Biochemist: A proline, flanked by an asparagine and a nearby serine, marks this largely helical site on the stress-response A/B barrel domain-containing protein from Perkinsus.

The target sequence is: MSTITHMVCFKLREGVSEETINQLTAKCLSMKDSIPVVKDLQVHRDLGLDPARNQDFMLVVRFGDIEGYQNYASNPIHLGIIENFIKPATVPGSRSAMQFKC

The starting 77-residue minibinder is: SNMSKKERLERLFKRRMARARRMHTELNALQRRINALEAAGGGGPNGAELAAVKAEHSALFKKQFELMHLIMEYLDQ

Predicted complex (target, then binder):
């Protein structure tokens, strides 16, 4: 039985503090506990090996099916984290994402 | 009265977020009703209600998906 994985990454704004990144990370991780359809959730920082071309921050979220992803995507907790933590910390337009089976 | 374009877009976004929250709550309630009807056996009088609730859920889900597209367009700005 395959799962659905949502992967999304961003560039972080120049000058964003480590405290802001830590808050963003903690809020993203909290969704595993607050959104029942989320089966797994990982947050990753880029290693900095090619900062001009690489993204800086990645979220990986797993669901049991496509309906689970859609429930997550529209969840007010998720939307609030985007508005209050992701958008202020990330470069506008830098979002890149995909969904796949694995 | 002559709000900036930025202020008008933000107000529209806030209204869309509020609507999305209400739709999410309604969809969850419809799903719980579907689950209860299926657990009680989906035939007879329950079968007609199950079909009607499933149709309502599907229609609302489609509307929520369309609303999410508009919200994400704003958030990607």
């Amino acid at each position: 039985m395959s799962t659905i994985t949502h992967m999304v990454c961003f560039k972080l704004r120049e000058g964003v503090s480590e405290e802001t990144i830590n808050q963003l990370t903690a809020k993203c991780l909290s969704m595993k506990d607050s959104i029942p359809v989320v089966k797994d959730l990982q947050v990753h920082r880029d290693l900095g090996l090619d900062p001009a071309r690489n993204q800086d921050f990645m979220l990986v979220v797993r669901f049991g099916d496509i309906e689970g992803y859609q429930n997550y995507a529209s969840n007010p907790i998720h939307l609030g984290i985007i508005e209050n933590f992701i958008k202020p910390a990330t470069v506008p337009g830098s979002r890149s994402a995909m969904q796949f089976k694995c | 009265s002559n709000m900036s374009k930025k202020e008008r877009l933000e107000r529209l976004f806030k209204r869309r977020m509020a609507r999305a929250r209400r739709m999410h709550t309604e969809l969850n309630a419809l799903q719980r009703r579907i689950n209860a009807l299926e657990a009680a056996g989906g035939g007879g009088p329950n079968g007609a209600e199950l079909a009607a609730v499933k149709a309502e859920h599907s229609a609302l889900f489609k509307k929520q998906f369309e609303l999410m597209h508009l919200i994400m367009e704003y958030l990607d700005q």

What kind of evidence do we have?

Structural biologist: All the structures and binding effects here are computed predictions, and none is measured. Each variant is built on, and compared with, the best design so far, called the reference.

Biochemist: In the binder's second helix, Gln64 hydrogen-bonds to target Ser74, and Asp76 grazes target Pro92, Gly93 and Arg95. Is Q64F/D76F predicted to improve on the start?

Structural biologist: No, it is a large step backward, with no reliable bound arrangement. Replacing a hydrogen-bonding side chain with a bulky ring may hurt, but either mutation could be responsible.

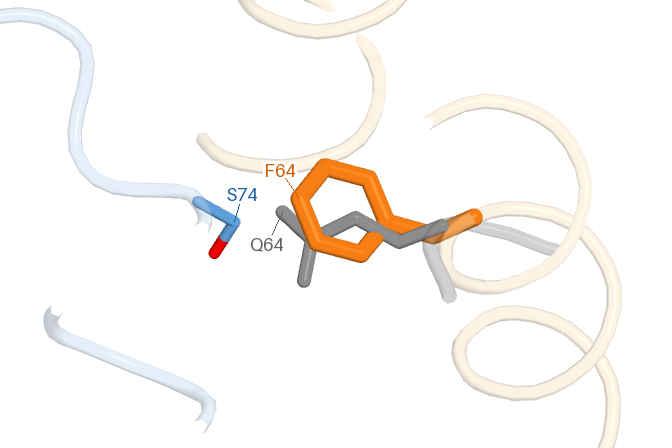
Q64F is laid onto the earlier pose beside target Ser74, with the old side chain gray, the new one orange and the target blue. Only one of the repeated predictions is pictured each time, with dashes for its possible hydrogen bonds; only those that persist from model to model count as bonds in the text.

Biochemist: Binder Phe61, also in the second helix, rests on target Gln70. Does F61L improve predicted binding?

Structural biologist: Yes, greatly, and it becomes the reference. Leu61 packs against target Glu67, Gln70 and Asn71. Binder Ser58 gains a hydrogen bond to Glu67, and binder Phe65 meets target Tyr69 and Gln70, although polar links to target Glu83 and Ser74 disappear. The smaller side chain probably lets the helix settle better.

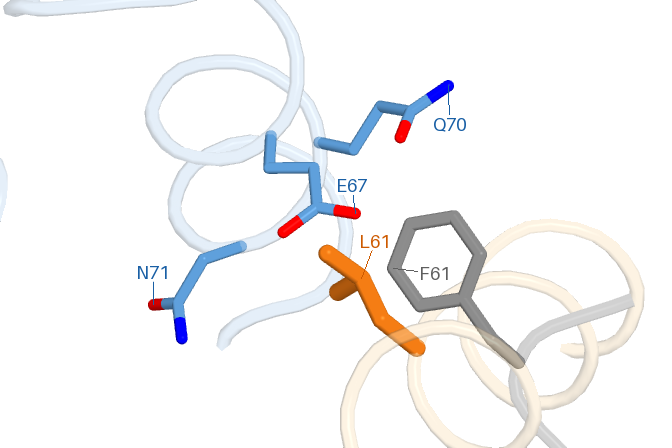
F61L is shown with target Glu67, Gln70 and Asn71.

Biochemist: Binder Ala20, in the first helix, brushes target Pro76, while binder Leu75 lies against target Ile82 and Glu83. Does A20L/L75R improve complementarity?

Structural biologist: No, predicted binding worsens. Leu20 reaches target Pro76 and Leu79, and Arg75 forms a salt bridge with Glu83. However, the arginine also approaches target Lys87, so repulsion and lost hydrophobic packing may outweigh those gains.

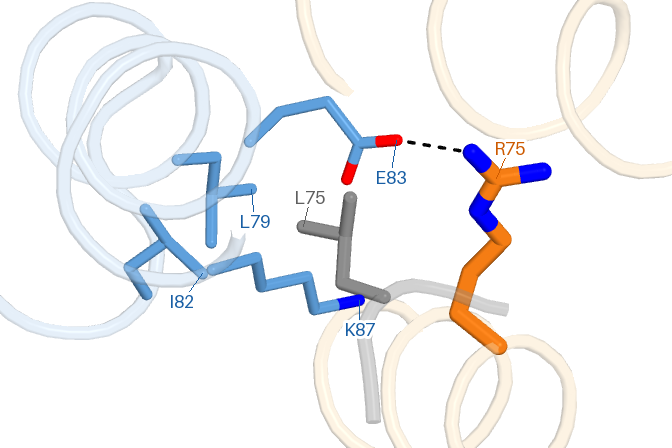
L75R is shown with target Leu79, Ile82, Glu83 and Lys87.

Biochemist: Glu26, in the binder's first helix, has no lasting target contact. Is E26R expected to beat the reference?

Structural biologist: No, they are roughly equal, so Glu26 stays. Arg26 finds no steady partner either, which probably explains why reversing the charge matters so little.

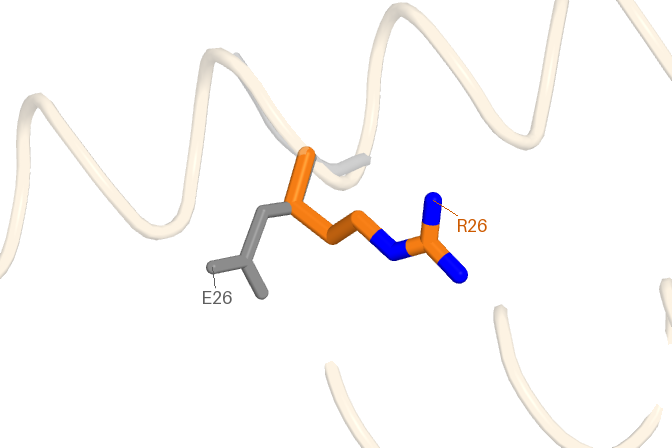
E26R is shown with no target residue near enough to draw.

Biochemist: Binder Phe65 covers target Tyr69, Gln70 and Ala73, and the binder's terminal Gln77 skims target Lys87 and Pro92. Does F65Y/Q77W improve binding?

Structural biologist: No, the prediction is a regression. Tyr65 keeps the same partners, and Trp77 adds packing against target Phe10, Ile82, Ile86 and Arg95. These contacts do not explain the decline.

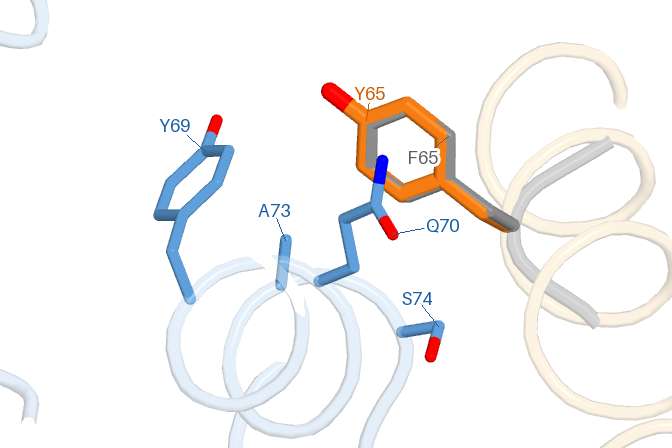
F65Y is shown with target Tyr69, Gln70, Ala73 and Ser74.

Biochemist: Does F65W alone improve the fit where Phe65 meets that same patch?

Structural biologist: No, modelled binding is essentially unchanged, and Phe65 stays. Trp65 still touches target Tyr69, Gln70 and Ala73, so the patch seems to accept a larger ring without rewarding it.

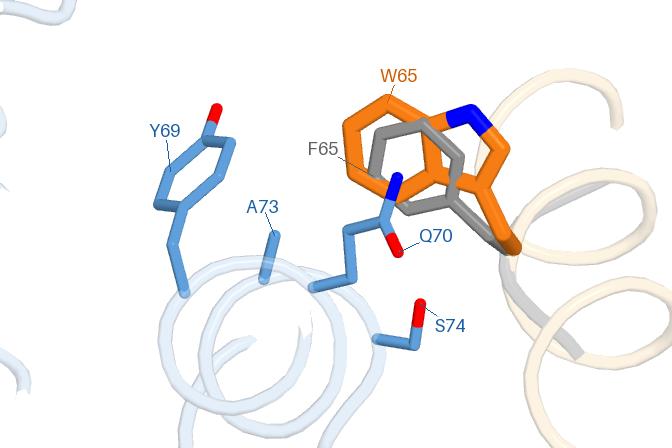
F65W is shown with target Tyr69, Gln70, Ala73 and Ser74.

Biochemist: In the binder's first helix, Arg21 and His24 both lean on target Pro76, and His24 also packs against and hydrogen-bonds to target Asn75. Is R21K/H24Y predicted to surpass the reference?

Structural biologist: Yes, it is an improvement, and both mutations carry forward. Lys21 and Tyr24 preserve those interactions, so the contacts offer no clear reason, and neither mutation can take the credit alone.

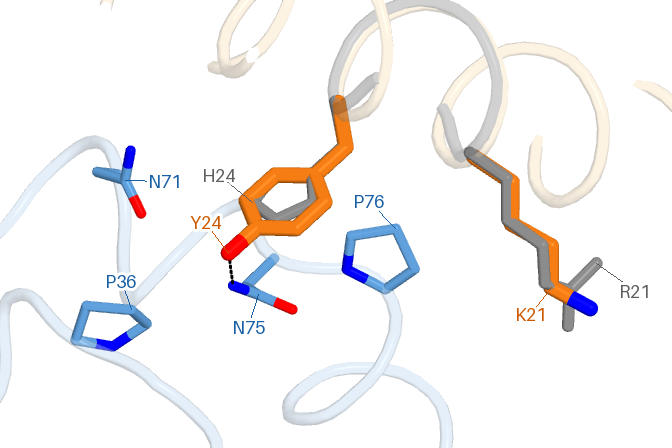
R21K/H24Y is shown with target Pro36, Asn71, Asn75 and Pro76.

Biochemist: Binder Gln64 now simply rests against target Ser74. Does Q64A bring better binding?

Structural biologist: No, a large regression is predicted. Ala64 has no steady contact, the binder shifts, and its first helix meets target Pro36. Binder Tyr24 loses its hydrogen bond to target Asn75. In this background, glutamine may help hold the binder in position.

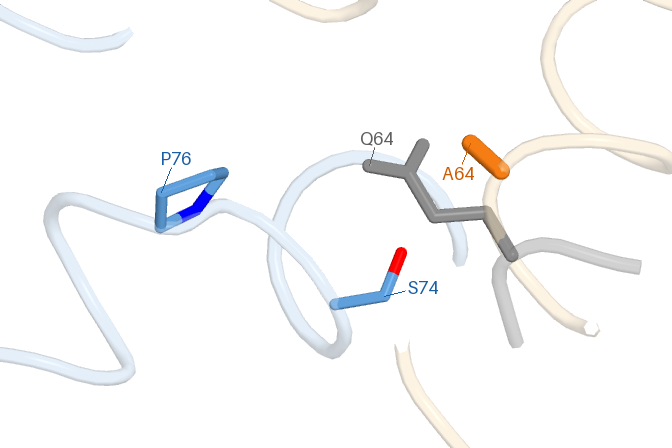
Q64A is shown with target Ser74 and Pro76.

Biochemist: Binder Phe65 sits on the patch around target Tyr69. Binder Leu75 contacts target Ile82 and Glu83, with a backbone hydrogen bond to Lys87. Does F65E/L75Y improve complementarity?

Structural biologist: No, computed binding worsens sharply. Glu65 only grazes target Gln70, while Tyr75 reaches toward target Phe10, Ile86 and Arg95 and hydrogen-bonds to Thr90. The pose moves, and binder Ser58 and Leu61 lose target Glu67. The new contacts apparently cannot replace the packing surrendered further up the helix.

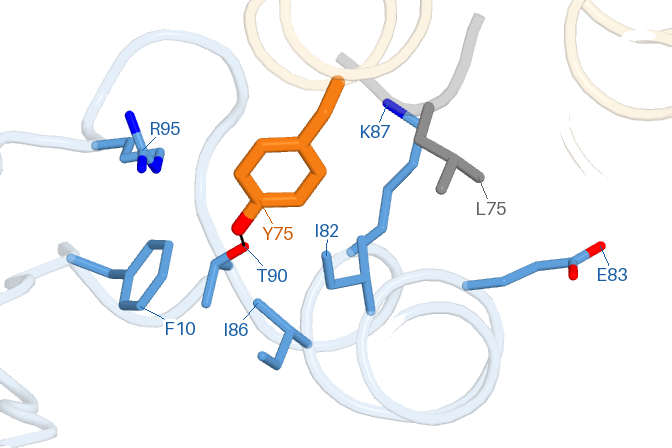
L75Y is shown with target Phe10, Ile82, Glu83, Ile86, Lys87, Thr90 and Arg95.

Biochemist: Leu27, in the binder's first helix, has no stable partner, whereas Leu75 packs against target Ile82 and Glu83. Is L27Y/L75A a predicted advance?

Structural biologist: No, it is a step backward. Tyr27 merely brushes target Asn71. Ala75 keeps the backbone hydrogen bond but loses the packing, suggesting that alanine is too short there.

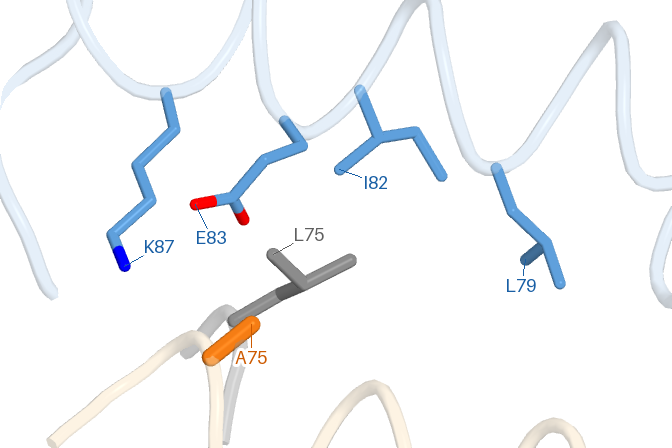
L75A is shown with target Leu79, Ile82, Glu83 and Lys87.

Biochemist: Binder Lys21 lies against target Pro76. Does K21L improve binding?

Structural biologist: No, it is a severe predicted regression, and no dependable pose emerges. Lysine and arginine both offer a long, flexible chain with a charged tip, which may suit this spot better than branched, nonpolar leucine.

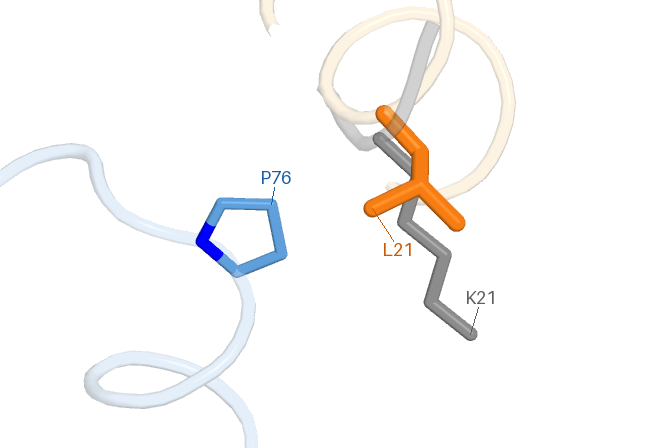
K21L is laid onto the earlier pose beside target Pro76.

Biochemist: K21V/L61S changes that proline contact along with binder Leu61, which touches target Glu67, Gln70 and Asn71. Does the fit improve?

Structural biologist: No, predicted binding is far worse, and the binder cannot be placed with confidence. Valine may lack lysine's reach and serine may lack leucine's packing surface, but their effects cannot be separated.

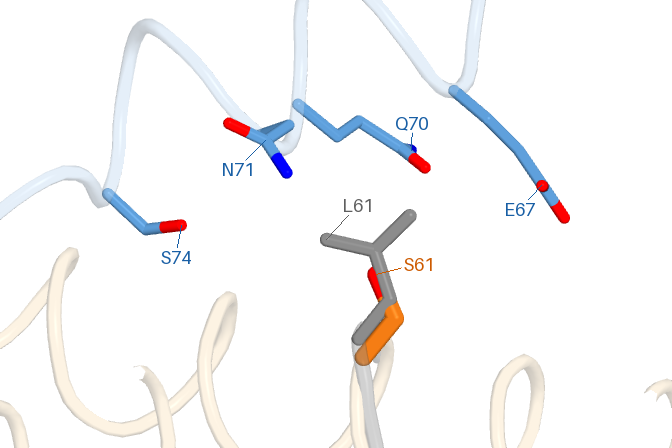
L61S is laid onto the earlier pose beside target Glu67, Gln70, Asn71 and Ser74.

Biochemist: Binder Tyr24 engages target Asn75 and Pro76, and binder Leu75 engages target Ile82, Glu83 and Lys87. Is Y24T/L75E expected to outdo the reference?

Structural biologist: No, it falls far behind, without a convincing pose. Threonine removes the ring beside the proline, and glutamate could bring a negative charge near Glu83. Either might be costly.

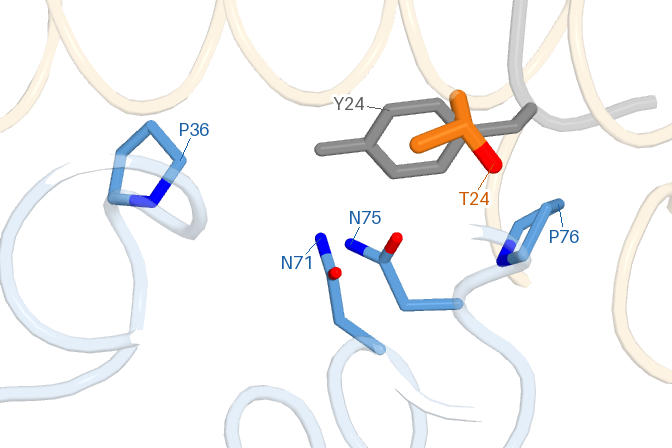
Y24T is shown with target Pro36, Asn71, Asn75 and Pro76.

Biochemist: Binder Lys21 touches target Pro76, and Met68, in the binder's second helix, touches target Ala73 and Ser74. Does K21R/M68L strengthen binding?

Structural biologist: No, the computed regression is large. Arg21 retains Pro76, while Leu68 keeps both partners and adds target Leu79. The contacts leave this unexplained, though methionine's flexibility might matter.

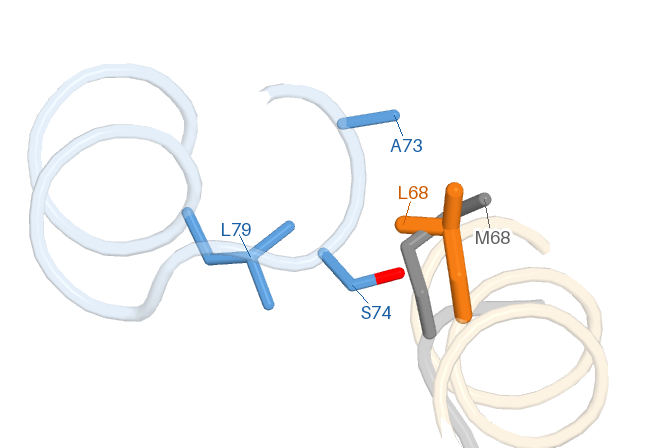
M68L is shown with target Ala73, Ser74 and Leu79.

Biochemist: Binder Gln64 meets target Ser74, and binder Leu75 covers target Ile82 and Glu83. Does Q64L/L75G make the surfaces more complementary?

Structural biologist: No, modelled binding worsens greatly, leaving no trustworthy pose. Glycine removes the packing side chain and may loosen the helix, while leucine offers the serine no polar partner.

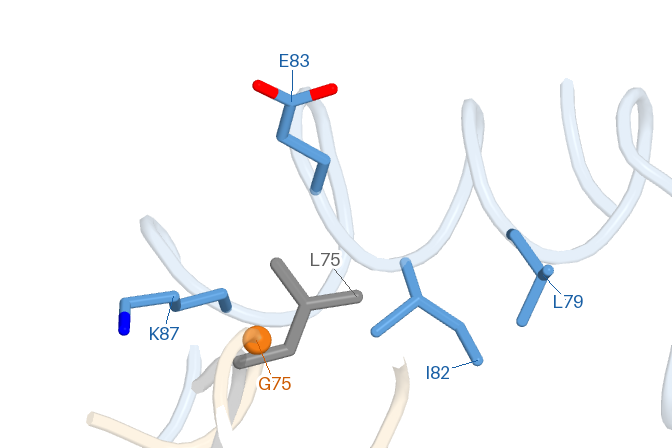
L75G is laid onto the earlier pose beside target Leu79, Ile82, Glu83 and Lys87.

Biochemist: Binder Tyr24 hydrogen-bonds to target Asn75 and rests on Pro76, while binder Gln64 touches target Ser74. Is Y24H/Q64A predicted to improve on the reference?

Structural biologist: Yes, and it becomes the new reference. His24 packs against target Asn71, Ser74, Asn75 and Pro76, hydrogen-bonding to both the side chain and backbone of Ser74, which Ala64 hardly touches. Q64A alone fares far worse with Tyr24, so the value of alanine depends on its setting. It plausibly leaves room for histidine to take over the serine.

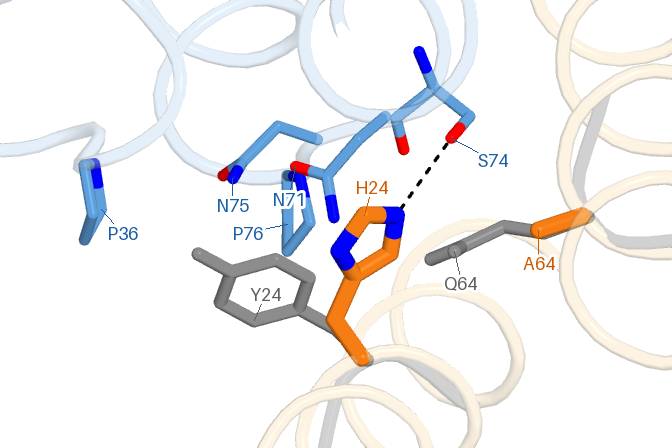
Y24H/Q64A is shown with target Pro36, Asn71, Ser74, Asn75 and Pro76.

Biochemist: Binder Leu61 contacts target Glu67, Gln70 and Asn71, and binder Phe65 contacts target Tyr69, Gln70 and Ala73. Does L61F/F65Y improve binding?

Structural biologist: No, a major regression is predicted. Phe61 keeps leucine's partners, but Tyr65 retains only Gln70, and binder Ser58 loses its hydrogen bond. As the F61L result also suggests, a ring at 61 may keep the helix from seating, though Tyr65 could contribute.

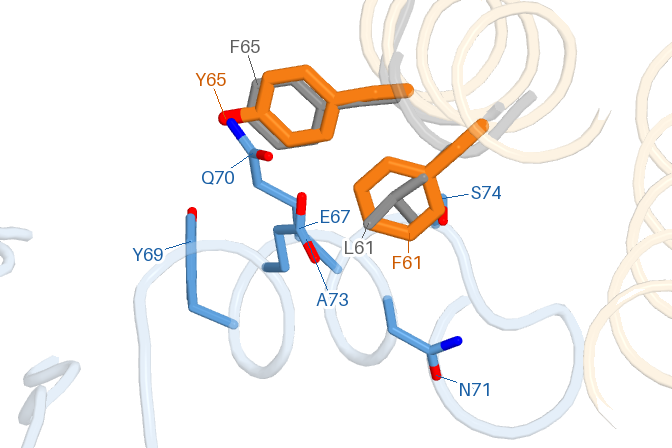
L61F/F65Y is shown with target Glu67, Tyr69, Gln70, Asn71, Ala73 and Ser74.

Biochemist: Binder Ala64 just skims target Ser74, and binder Leu75 still packs against target Ile82 and Glu83. Does A64N/L75W improve the fit?

Structural biologist: No, predicted binding drops steeply. Trp75 spreads over target Leu79, Ile82, Glu83 and Lys87. Asn64 hydrogen-bonds to Ser74, while binder His24 loses its bonds there and turns to target Asn75. Competition for the serine is plausible, but tryptophan's bulk may also hurt.

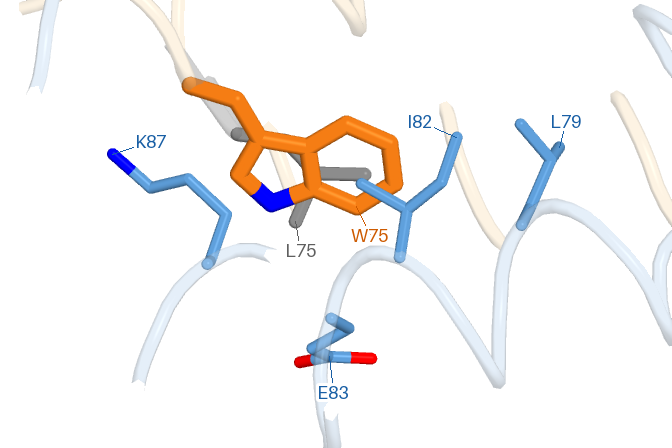
L75W is shown with target Leu79, Ile82, Glu83 and Lys87.

Biochemist: Phe13, in the binder's first helix, lies against target Glu83. Is F13Y expected to beat the reference?

Structural biologist: No, they are about level, so Phe13 stays. Tyr13 keeps the packing and adds a hydrogen bond to Glu83, which may only repay the cost of displacing water.

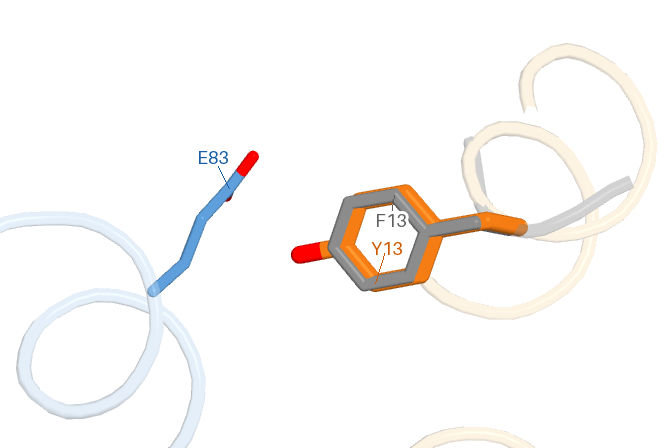
F13Y is shown with target Glu83.

Biochemist: Which design comes out best overall?

Structural biologist: The one carrying R21K/F61L/Q64A, with His24 restored. It has a confidently modelled interface and is predicted to bind far better than the start.

Its sequence is: SNMSKKERLERLFKRRMARAKRMHTELNALQRRINALEAAGGGGPNGAELAAVKAEHSALLKKAFELMHLIMEYLDQ

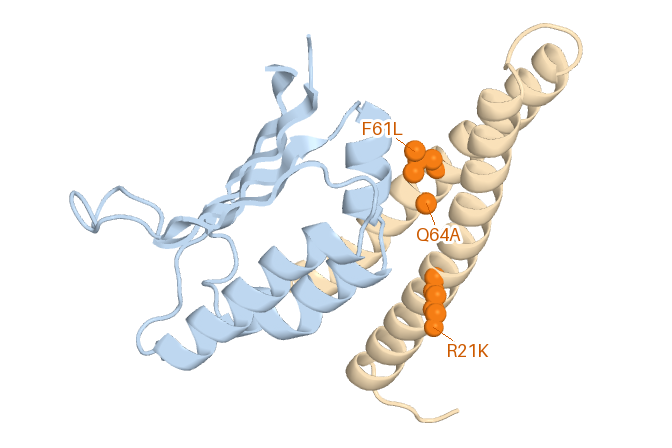
The final complex shows the target in pale blue and the binder in pale orange, with side chains that differ from the start as orange spheres.

Biochemist: What does this target want from a binder?

Structural biologist: The predictions favor a mostly hydrophobic stripe along the binder's second helix. That means leucine over phenylalanine at 61, the clearest single gain, and phenylalanine or tryptophan at 65. Binder Met68 covers target Ala73 and Ser74, binder Ile71 meets target Leu79, and binder Met72 and Leu75 meet target Ile82. Binder Ser58 adds a hydrogen bond to target Glu67.

On the first helix, they favor an aromatic ring at 13, lysine at 21 against target Pro76, and histidine at 24 bonding to target Ser74. Binder positions 24 and 64 are best chosen together, since alanine at 64 does well with histidine and poorly with tyrosine.

They disfavor leucine at 21. Variants with charged, tiny or aromatic residues at 75 also all lose ground, though each carries a second mutation. Added contacts alone are a poor guide, because several variants gain them and are still predicted to bind less well.